# Substitutions in a nanobody designed against a Thermococcaceae inorganic diphosphatase

The target was an inorganic diphosphatase from Thermococcaceae.

Target sequence: MAGWKEVLKREGIIEVGDFVIEVSIDSECPCRDDTLYPAVLIYDLKNEEIYYLDEPFEPVSNFKEAVEQVFKWFEKYKTGERPIMKRSPKKEAPEEVVRRFLESIKSLE

Starting nanobody sequence, numbered sequentially along the chain: QWQLVESGGGLVQAGGSLRLSCTASGFSSRIILMGWYRQTAGNEREWVALINRSGRTIYADSVKGRFTISRDNAKNTVYLQMNSLKPEDTAVYYCTAFVFDPVNGEPSVYWGQGTPVTVSS

Predicted starting complex, target first:
Amino acid sequence: MAGWKEVLKREGIIEVGDFVIEVSIDSECPCRDDTLYPAVLIYDLKNEEIYYLDEPFEPVSNFKEAVEQVFKWFEKYKTGERPIMKRSPKKEAPEEVVRRFLESIKSLE
Amino acid sequence: QWQLVESGGGLVQAGGSLRLSCTASGFSSRIILMGWYRQTAGNEREWVALINRSGRTIYADSVKGRFTISRDNAKNTVYLQMNSLKPEDTAVYYCTAFVFDPVNGEPSVYWGQGTPVTVSS
Repeated sequence: MAGWKEVLKREGIIEVGDFVIEVSIDSECPCRDDTLYPAVLIYDLKNEEIYYLDEPFEPVSNFKEAVEQVFKWFEKYKTGERPIMKRSPKKEAPEEVVRRFLESIKSLE
Repeated sequence: QWQLVESGGGLVQAGGSLRLSCTASGFSSRIILMGWYRQTAGNEREWVALINRSGRTIYADSVKGRFTISRDNAKNTVYLQMNSLKPEDTAVYYCTAFVFDPVNGEPSVYWGQGTPVTVSS
């Protein structure tokens, strides 16, 4: 079986634990040119909720570059860095959800 | 007003097949993920199969290789083909739509009315 990095590069979406993680590219500001950034959605299938990562992603030219930034962030989470997970611009993910997410990320091989 | 209209449930013998459909209409924000959960009596509902806007699919381990989710964007409809059905697949199947627009609103998850599926031995 392909490892999780190969799956994410190929599919843009991966299941881990009770979560589905989707990586895409998106423009953060419609008032500017077509500068693209990684976008990471986290579907909590158990609690039936959607979150996103609000990390300071750098601009990218394509999906492959976006996924490689996400890999670097996931390695940081595996070593204990706490993700910035939000439900909306003003609402943080509950502590329990962040803890479950981290446990799931640490299980990726 | 939004709607999720499900069809296709019923009674079938083990080893048989059923095809569920779910048509979405009236949503004011973008649907980013659709599919099915299921629920047995006395238990929390659990996800079964989901498909995103680009057509990528995910399946619960218990249904991999037996169920196939697909979509028809022209009809705003998703389908669940359920093959090799087992008695443990007996449940109420709920269509779901995940709606997310971080710029203009908060995420929401919507549910159909549920369609019963009974698999007899």

Every structure and every judgment of binding below came from prediction, not measurement.

## 1. L33T+F98M

The candidate carrying L33T in CDR1 and F98M in CDR3 scored below the starting sequence. T33 stayed against target Y43 and added a hydrogen bond, while M98 kept the phenylalanine's partners, target Y43 and I50. Elsewhere, binder V109 reached target I50, but binder Y37 and L50 lost their interactions with target L45, which may have outweighed the additions. Neither substitution was kept.

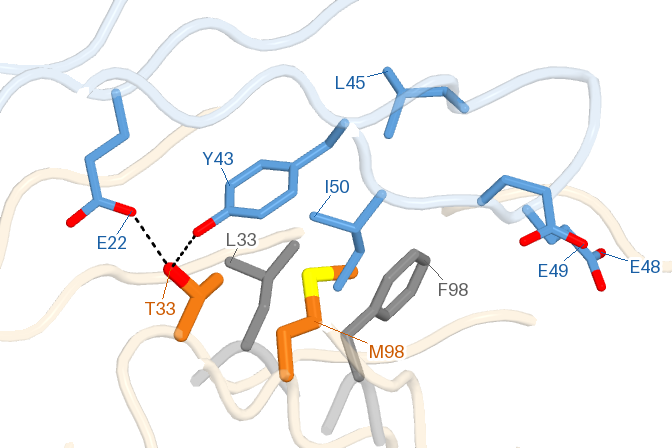
L33T+F98M near target Y43, L45 and I50, with old side chains in gray, new ones in orange and target residues in blue. Each close-up shows one of several predicted models, with close polar atoms joined by dashes; the text follows the consensus of the predictions, so the two can differ.

## 2. R56T

R56T, in CDR2, was favored by the calculation. Arginine had lain against target E11 and I13 and hydrogen-bonded to the E11 backbone, whereas threonine kept only the I13 contact. A short side chain may have suited this site because it cost less to immobilize than a long, flexible one. This candidate became the parent sequence.

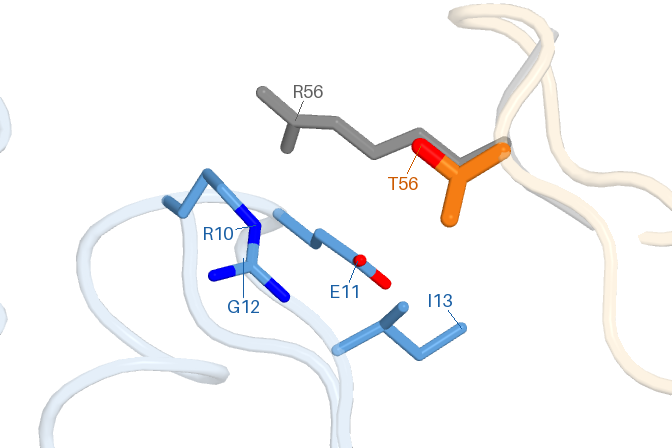
R56T beside target R10, E11, G12 and I13.

## 3. I32V+F98G

Combining I32V in CDR1 with F98G gave a predicted loss. Position 32 shifted from target Y43 to L41, and glycine only grazed target I50, where the phenyl ring had covered both Y43 and I50. Binder L50 also left target L45. A new salt bridge from binder R30 to target D26 and new contacts from binder V109 did not compensate. The missing ring was a plausible cause, though it was not tested alone.

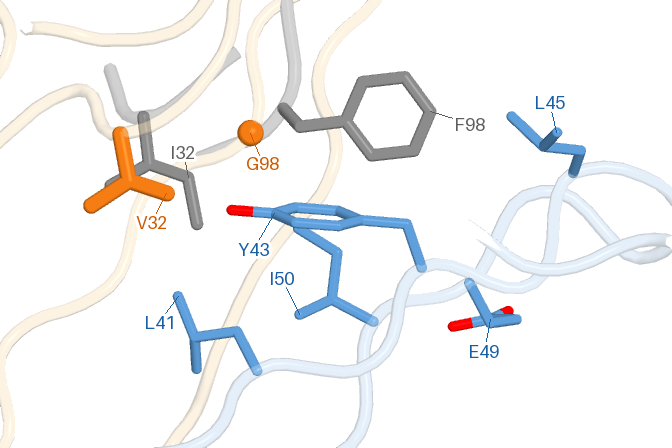
I32V+F98G with target L41, Y43, L45, E49 and I50.

## 4. T56V+V99T

T56V+V99T scored about level with the parent sequence and was not adopted. Valine rested on target I13 as the similarly shaped threonine had, suggesting that the hydroxyl was dispensable. In CDR3, position 99 remained at the fringe of target I50.

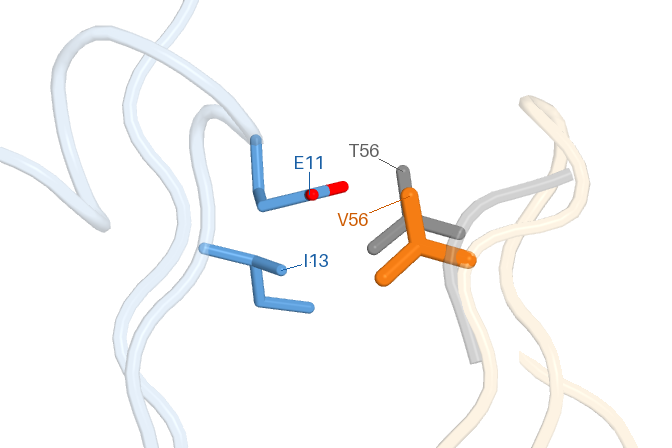
T56V beside target E11 and I13.

## 5. I58Y+F98Q

By the model, I58Y+F98Q was far less likely to bind. In the parent sequence, I58 of CDR2 met target V20, and binder F98 met target Y43 and I50. The candidate could not be placed reliably, so its contacts were unknown. Either extra bulk at 58 or a polar amide at 98 could have disturbed these largely nonpolar contacts.

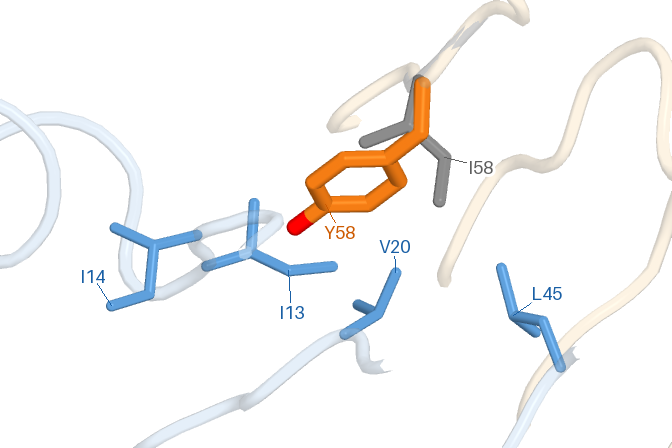
I58Y laid onto the parent sequence's pose, near target I13, I14, V20 and L45.

## 6. T56M+V99I

The calculation disfavored T56M+V99I. Methionine kept target I13 and extended to E11, while binder position 99 still hardly reached target I50. The added contact did not explain the loss, although the result fitted a preference for short side chains at 56. An effect of V99I could not be excluded.

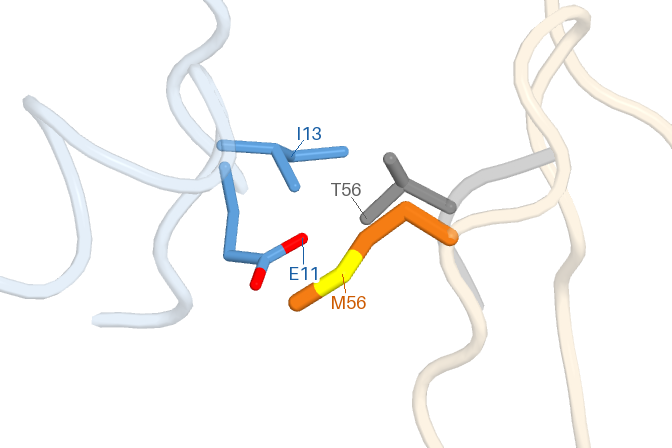
T56M beside target E11 and I13.

## 7. S108G

S108G, in CDR3, left the prediction essentially unchanged and was not kept. Serine and glycine both only brushed target I50, so there was apparently little interaction to lose.

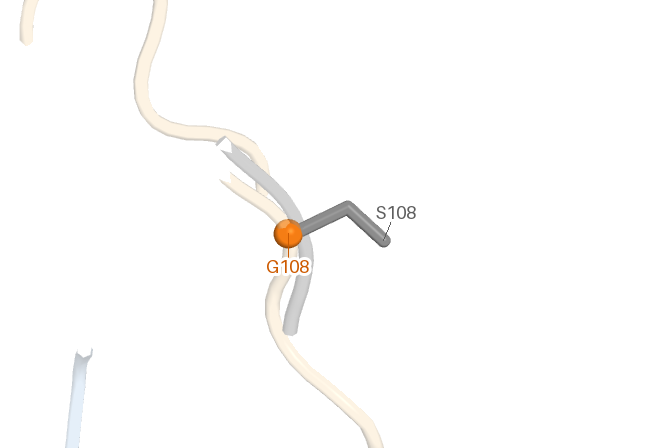
S108G, with no target residue near enough to be drawn.

## 8. F100Y

The CDR3 substitution F100Y was neither favored nor disfavored. Phenylalanine had rested on target L41 and Y52, whereas tyrosine made no consistent contact with the target. The contacts did not explain why this cost so little. The parent sequence retained F100.

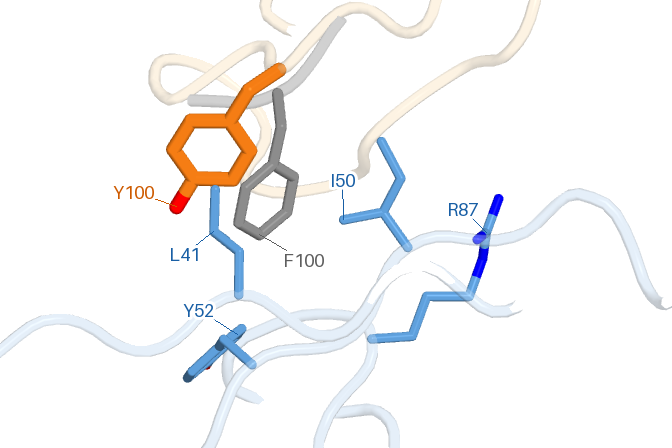
F100Y with target L41, I50, Y52 and R87.

## 9. L50I+S108R

L50I+S108R scored below the parent sequence. In CDR2, binder residue 50 moved from target L45 to V20, while R108 stayed peripheral. Binder E106 and V109 gained contacts with target S88 and I50, respectively, but binder P107 lost target R87. Leaving target L45 may have mattered, as in candidates 1 and 3, though neither substitution was isolated.

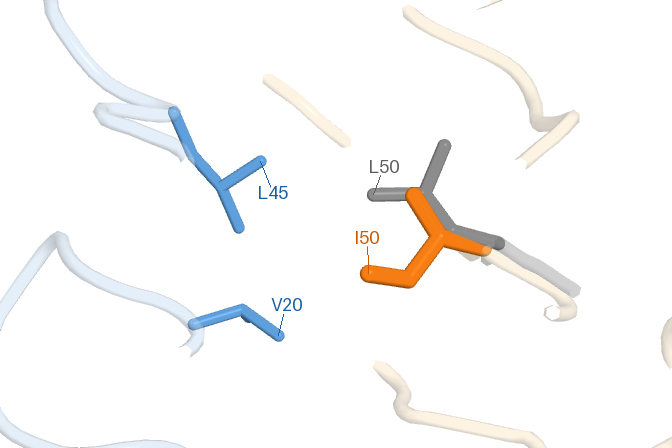
L50I near target V20 and L45.

## 10. I32E+Y59R

I32E+Y59R produced a large predicted gain. Glutamate preserved the isoleucine's contact with target Y43 and added L41, despite lying near the like charge of target E22. In CDR2, residue 59 only skirted target E15 before and after. Broader contact at 32, or longer-range attraction between R59 and the acidic target surface, might have helped, but the contacts did not account for so large a gain. Both substitutions entered the parent sequence.

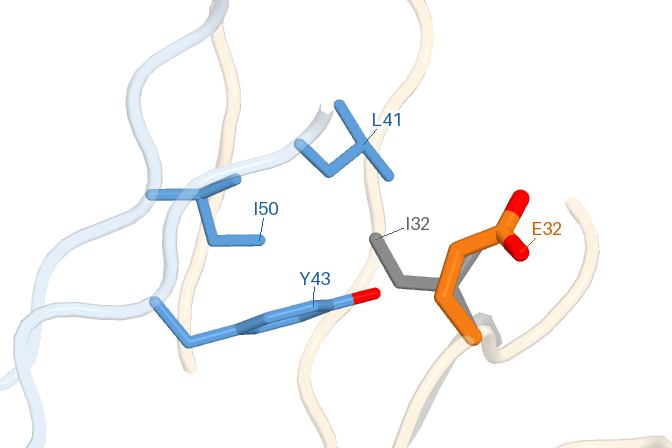
I32E with target L41, Y43 and I50.

## 11. L33Y+L50W

L33Y+L50W was strongly disfavored by the calculation. Binder L33 and L50 had sat against target Y43 and L45, respectively, and with both replaced the model found no dependable arrangement of the complex. One or both aromatic side chains may have been too large for the space a leucine had filled.

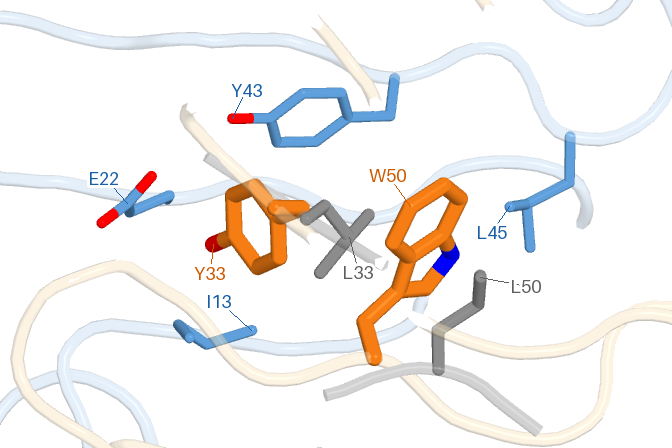
L33Y+L50W with target I13, E22, Y43 and L45.

## 12. L50V

With L50V, the nanobody was about as likely to bind, by the model, as the parent sequence. Valine maintained the contact with target L45 that isoleucine had lost in candidate 9. Binder W47 meanwhile exchanged its contact with target E15 for a hydrogen bond to D18. A smaller aliphatic residue thus seemed acceptable, but leucine was retained.

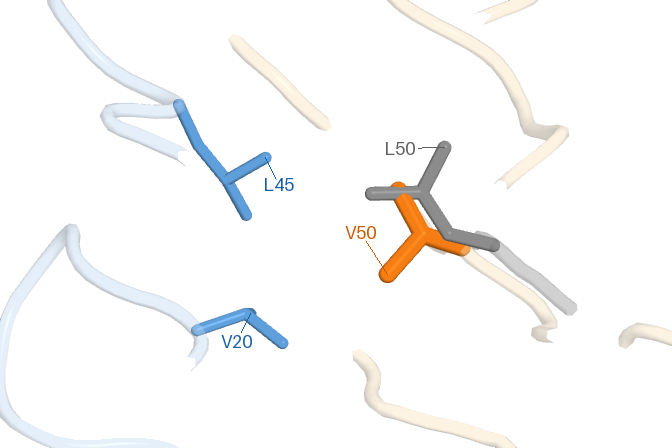
L50V near target V20 and L45.

## 13. E32K+T56A

E32K+T56A brought no appreciable predicted change and was set aside. Lysine lay against target L41 and Y43 as glutamate had, while alanine largely withdrew from target E11 and I13, both contacted by T56 in this parent sequence. Tolerance of the charge reversal suggested that position 32 contributed more through its methylene groups than its charge, unless the two substitutions offset each other.

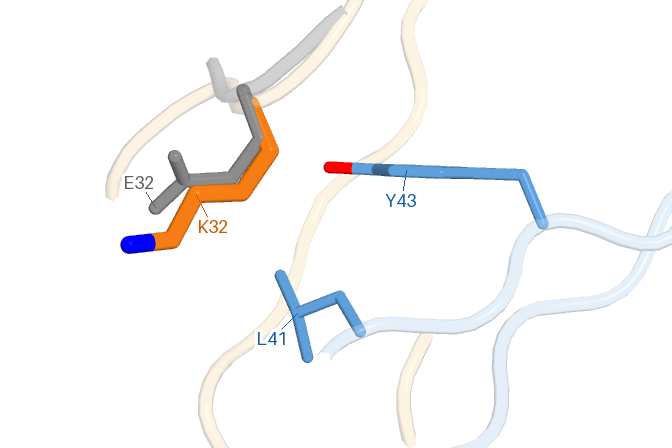
E32K beside target L41 and Y43.

## 14. V109R

V109R, in CDR3, scored far below the parent sequence. Valine had made only glancing contact with target E48, E49 and I50. Arginine settled against E48 without forming a salt bridge, and the parent sequence's salt bridge between binder E106 and target K91 disappeared. The larger residue may have displaced the loop, and neighboring acids were evidently not enough to make a positive charge useful.

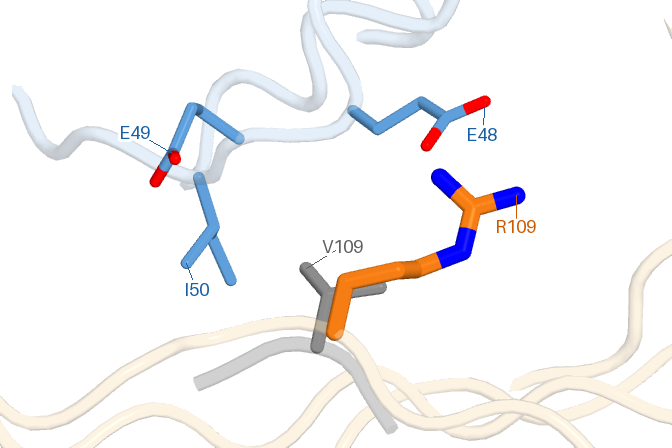
V109R with target E48, E49 and I50.

## 15. N52I+F100N

A large predicted loss followed N52I+F100N. In CDR2, isoleucine met target I13 but could not replace the asparagine's hydrogen bond to target E22. N100 retained target L41 but gave up I50 and Y52. Binder T56 also lost target E11, while binder F98 gained target E48. Either the lost hydrogen bond or the reduced nonpolar coverage could have been responsible.

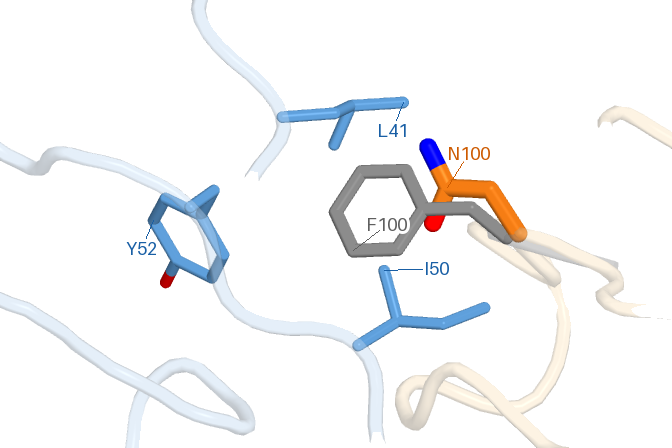
F100N with target L41, I50 and Y52.

## 16. P107F

The CDR3 substitution P107F made binding much less likely, by the model. Proline had contacted target I50, whereas phenylalanine spread across L41, I50 and Y52 and formed a backbone hydrogen bond to target R87. However, binder F100 lost target L41 and I50, and binder T56 lost target E11. The new ring appeared to compete with F100 for one surface, and removing proline may also have loosened the loop.

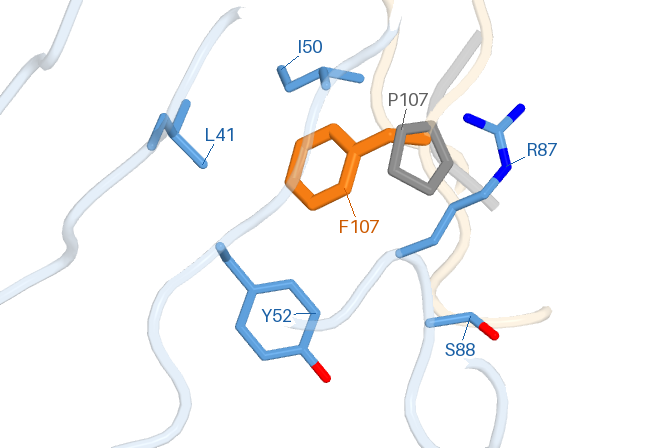
P107F with target L41, I50, Y52, R87 and S88.

## 17. L33W+F100E

The calculation strongly disfavored L33W+F100E. Tryptophan kept target Y43 and added I13, but E100 held only target L41, losing I50 and Y52. Binder N52 lost its hydrogen bond to target E22, and binder W47 and T56 parted from target E15 and E11. Crowding at 33 and a carboxylate on a nonpolar patch were both plausible causes.

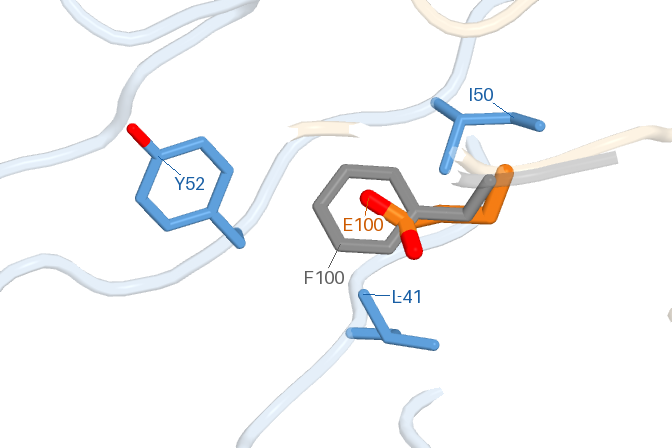
F100E with target L41, I50 and Y52.

## 18. L50R+F98M

L50R+F98M scored far below the parent sequence. The original residues had covered target L45, Y43 and I50, but no trustworthy placement emerged for the candidate. A long, charged side chain facing target L45 may have been costly. F98M had also appeared in a predicted loss in candidate 1, however, so it could have shared the responsibility.

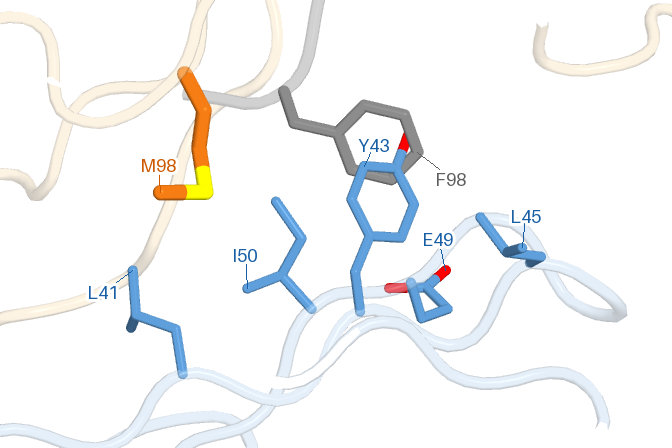
F98M with target L41, Y43, L45, E49 and I50.

## 19. P102R+G105R

P102R+G105R, both in CDR3, yielded a predicted gain. Proline had scarcely reached target P89, and glycine had lacked a stable partner. R102 now formed a hydrogen bond to target S24 and a salt bridge with D26, while R105 lay along target Y52 and P89 and paired with D54. Binder F98 gained target E48, although binder F100 lost target I50 and binder E106 lost its bridge to target K91. The new charge pairs probably outweighed these losses, and both substitutions were carried forward.

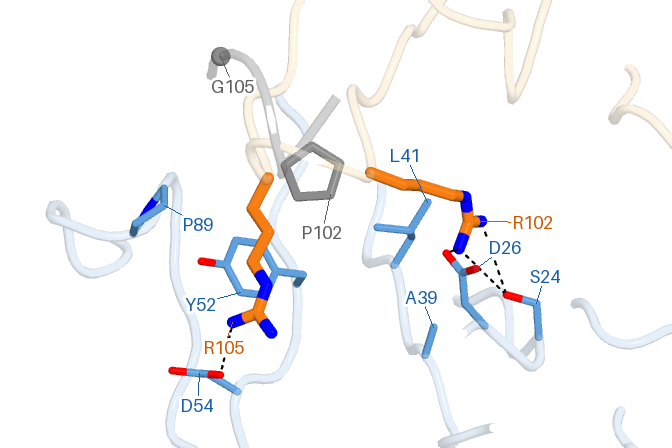
P102R+G105R with target S24, D26, Y52, D54 and P89.

## The resulting design and the target's preferences

Candidate 19 was the best design overall. It carried I32E+R56T+Y59R+P102R+G105R and scored far above the starting sequence, with a confidently predicted interface.

Final nanobody sequence: QWQLVESGGGLVQAGGSLRLSCTASGFSSRIELMGWYRQTAGNEREWVALINRSGTTIRADSVKGRFTISRDNAKNTVYLQMNSLKPEDTAVYYCTAFVFDRVNREPSVYWGQGTPVTVSS

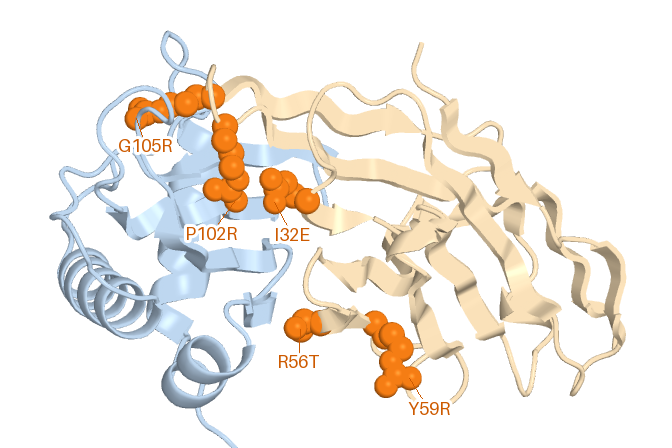
The final complex, with the target in pale blue, the binder in pale orange and side chains differing from the start as orange spheres.

The predictions favored a binder that covered the target's strand residues L41, Y43, I50 and Y52, and its loop residue L45, with nonpolar side chains of fitting size. That meant leucine at binder position 33, leucine or valine at 50, phenylalanine at 98, an aromatic ring at 100 and proline at 107. Position 32 accepted a long side chain of either charge, and the large predicted gain came from E32 together with R59.

Around this center, the calculation preferred a short residue at 56, beside target I13, and arginines at 102 and 105, within reach of target D26 and D54. The best design also retained binder N52 hydrogen-bonded to target E22 and binder I58 against target V20. Its framework residues Y37, R45, W47 and W111 engaged target E15, L45 and E48 but were never varied.

The clearest substitutions to avoid were P107F and V109R, each strongly disfavored alone despite making new contacts. The predictions also weighed against aromatic bulk at 33, 50 or 58, charge at 50, isoleucine at 52, and removal of the ring at 98 or 100, although that evidence came from paired substitutions. Overall, they favored keeping the nonpolar center intact and adding positive charge at its edge, where salt bridges could form.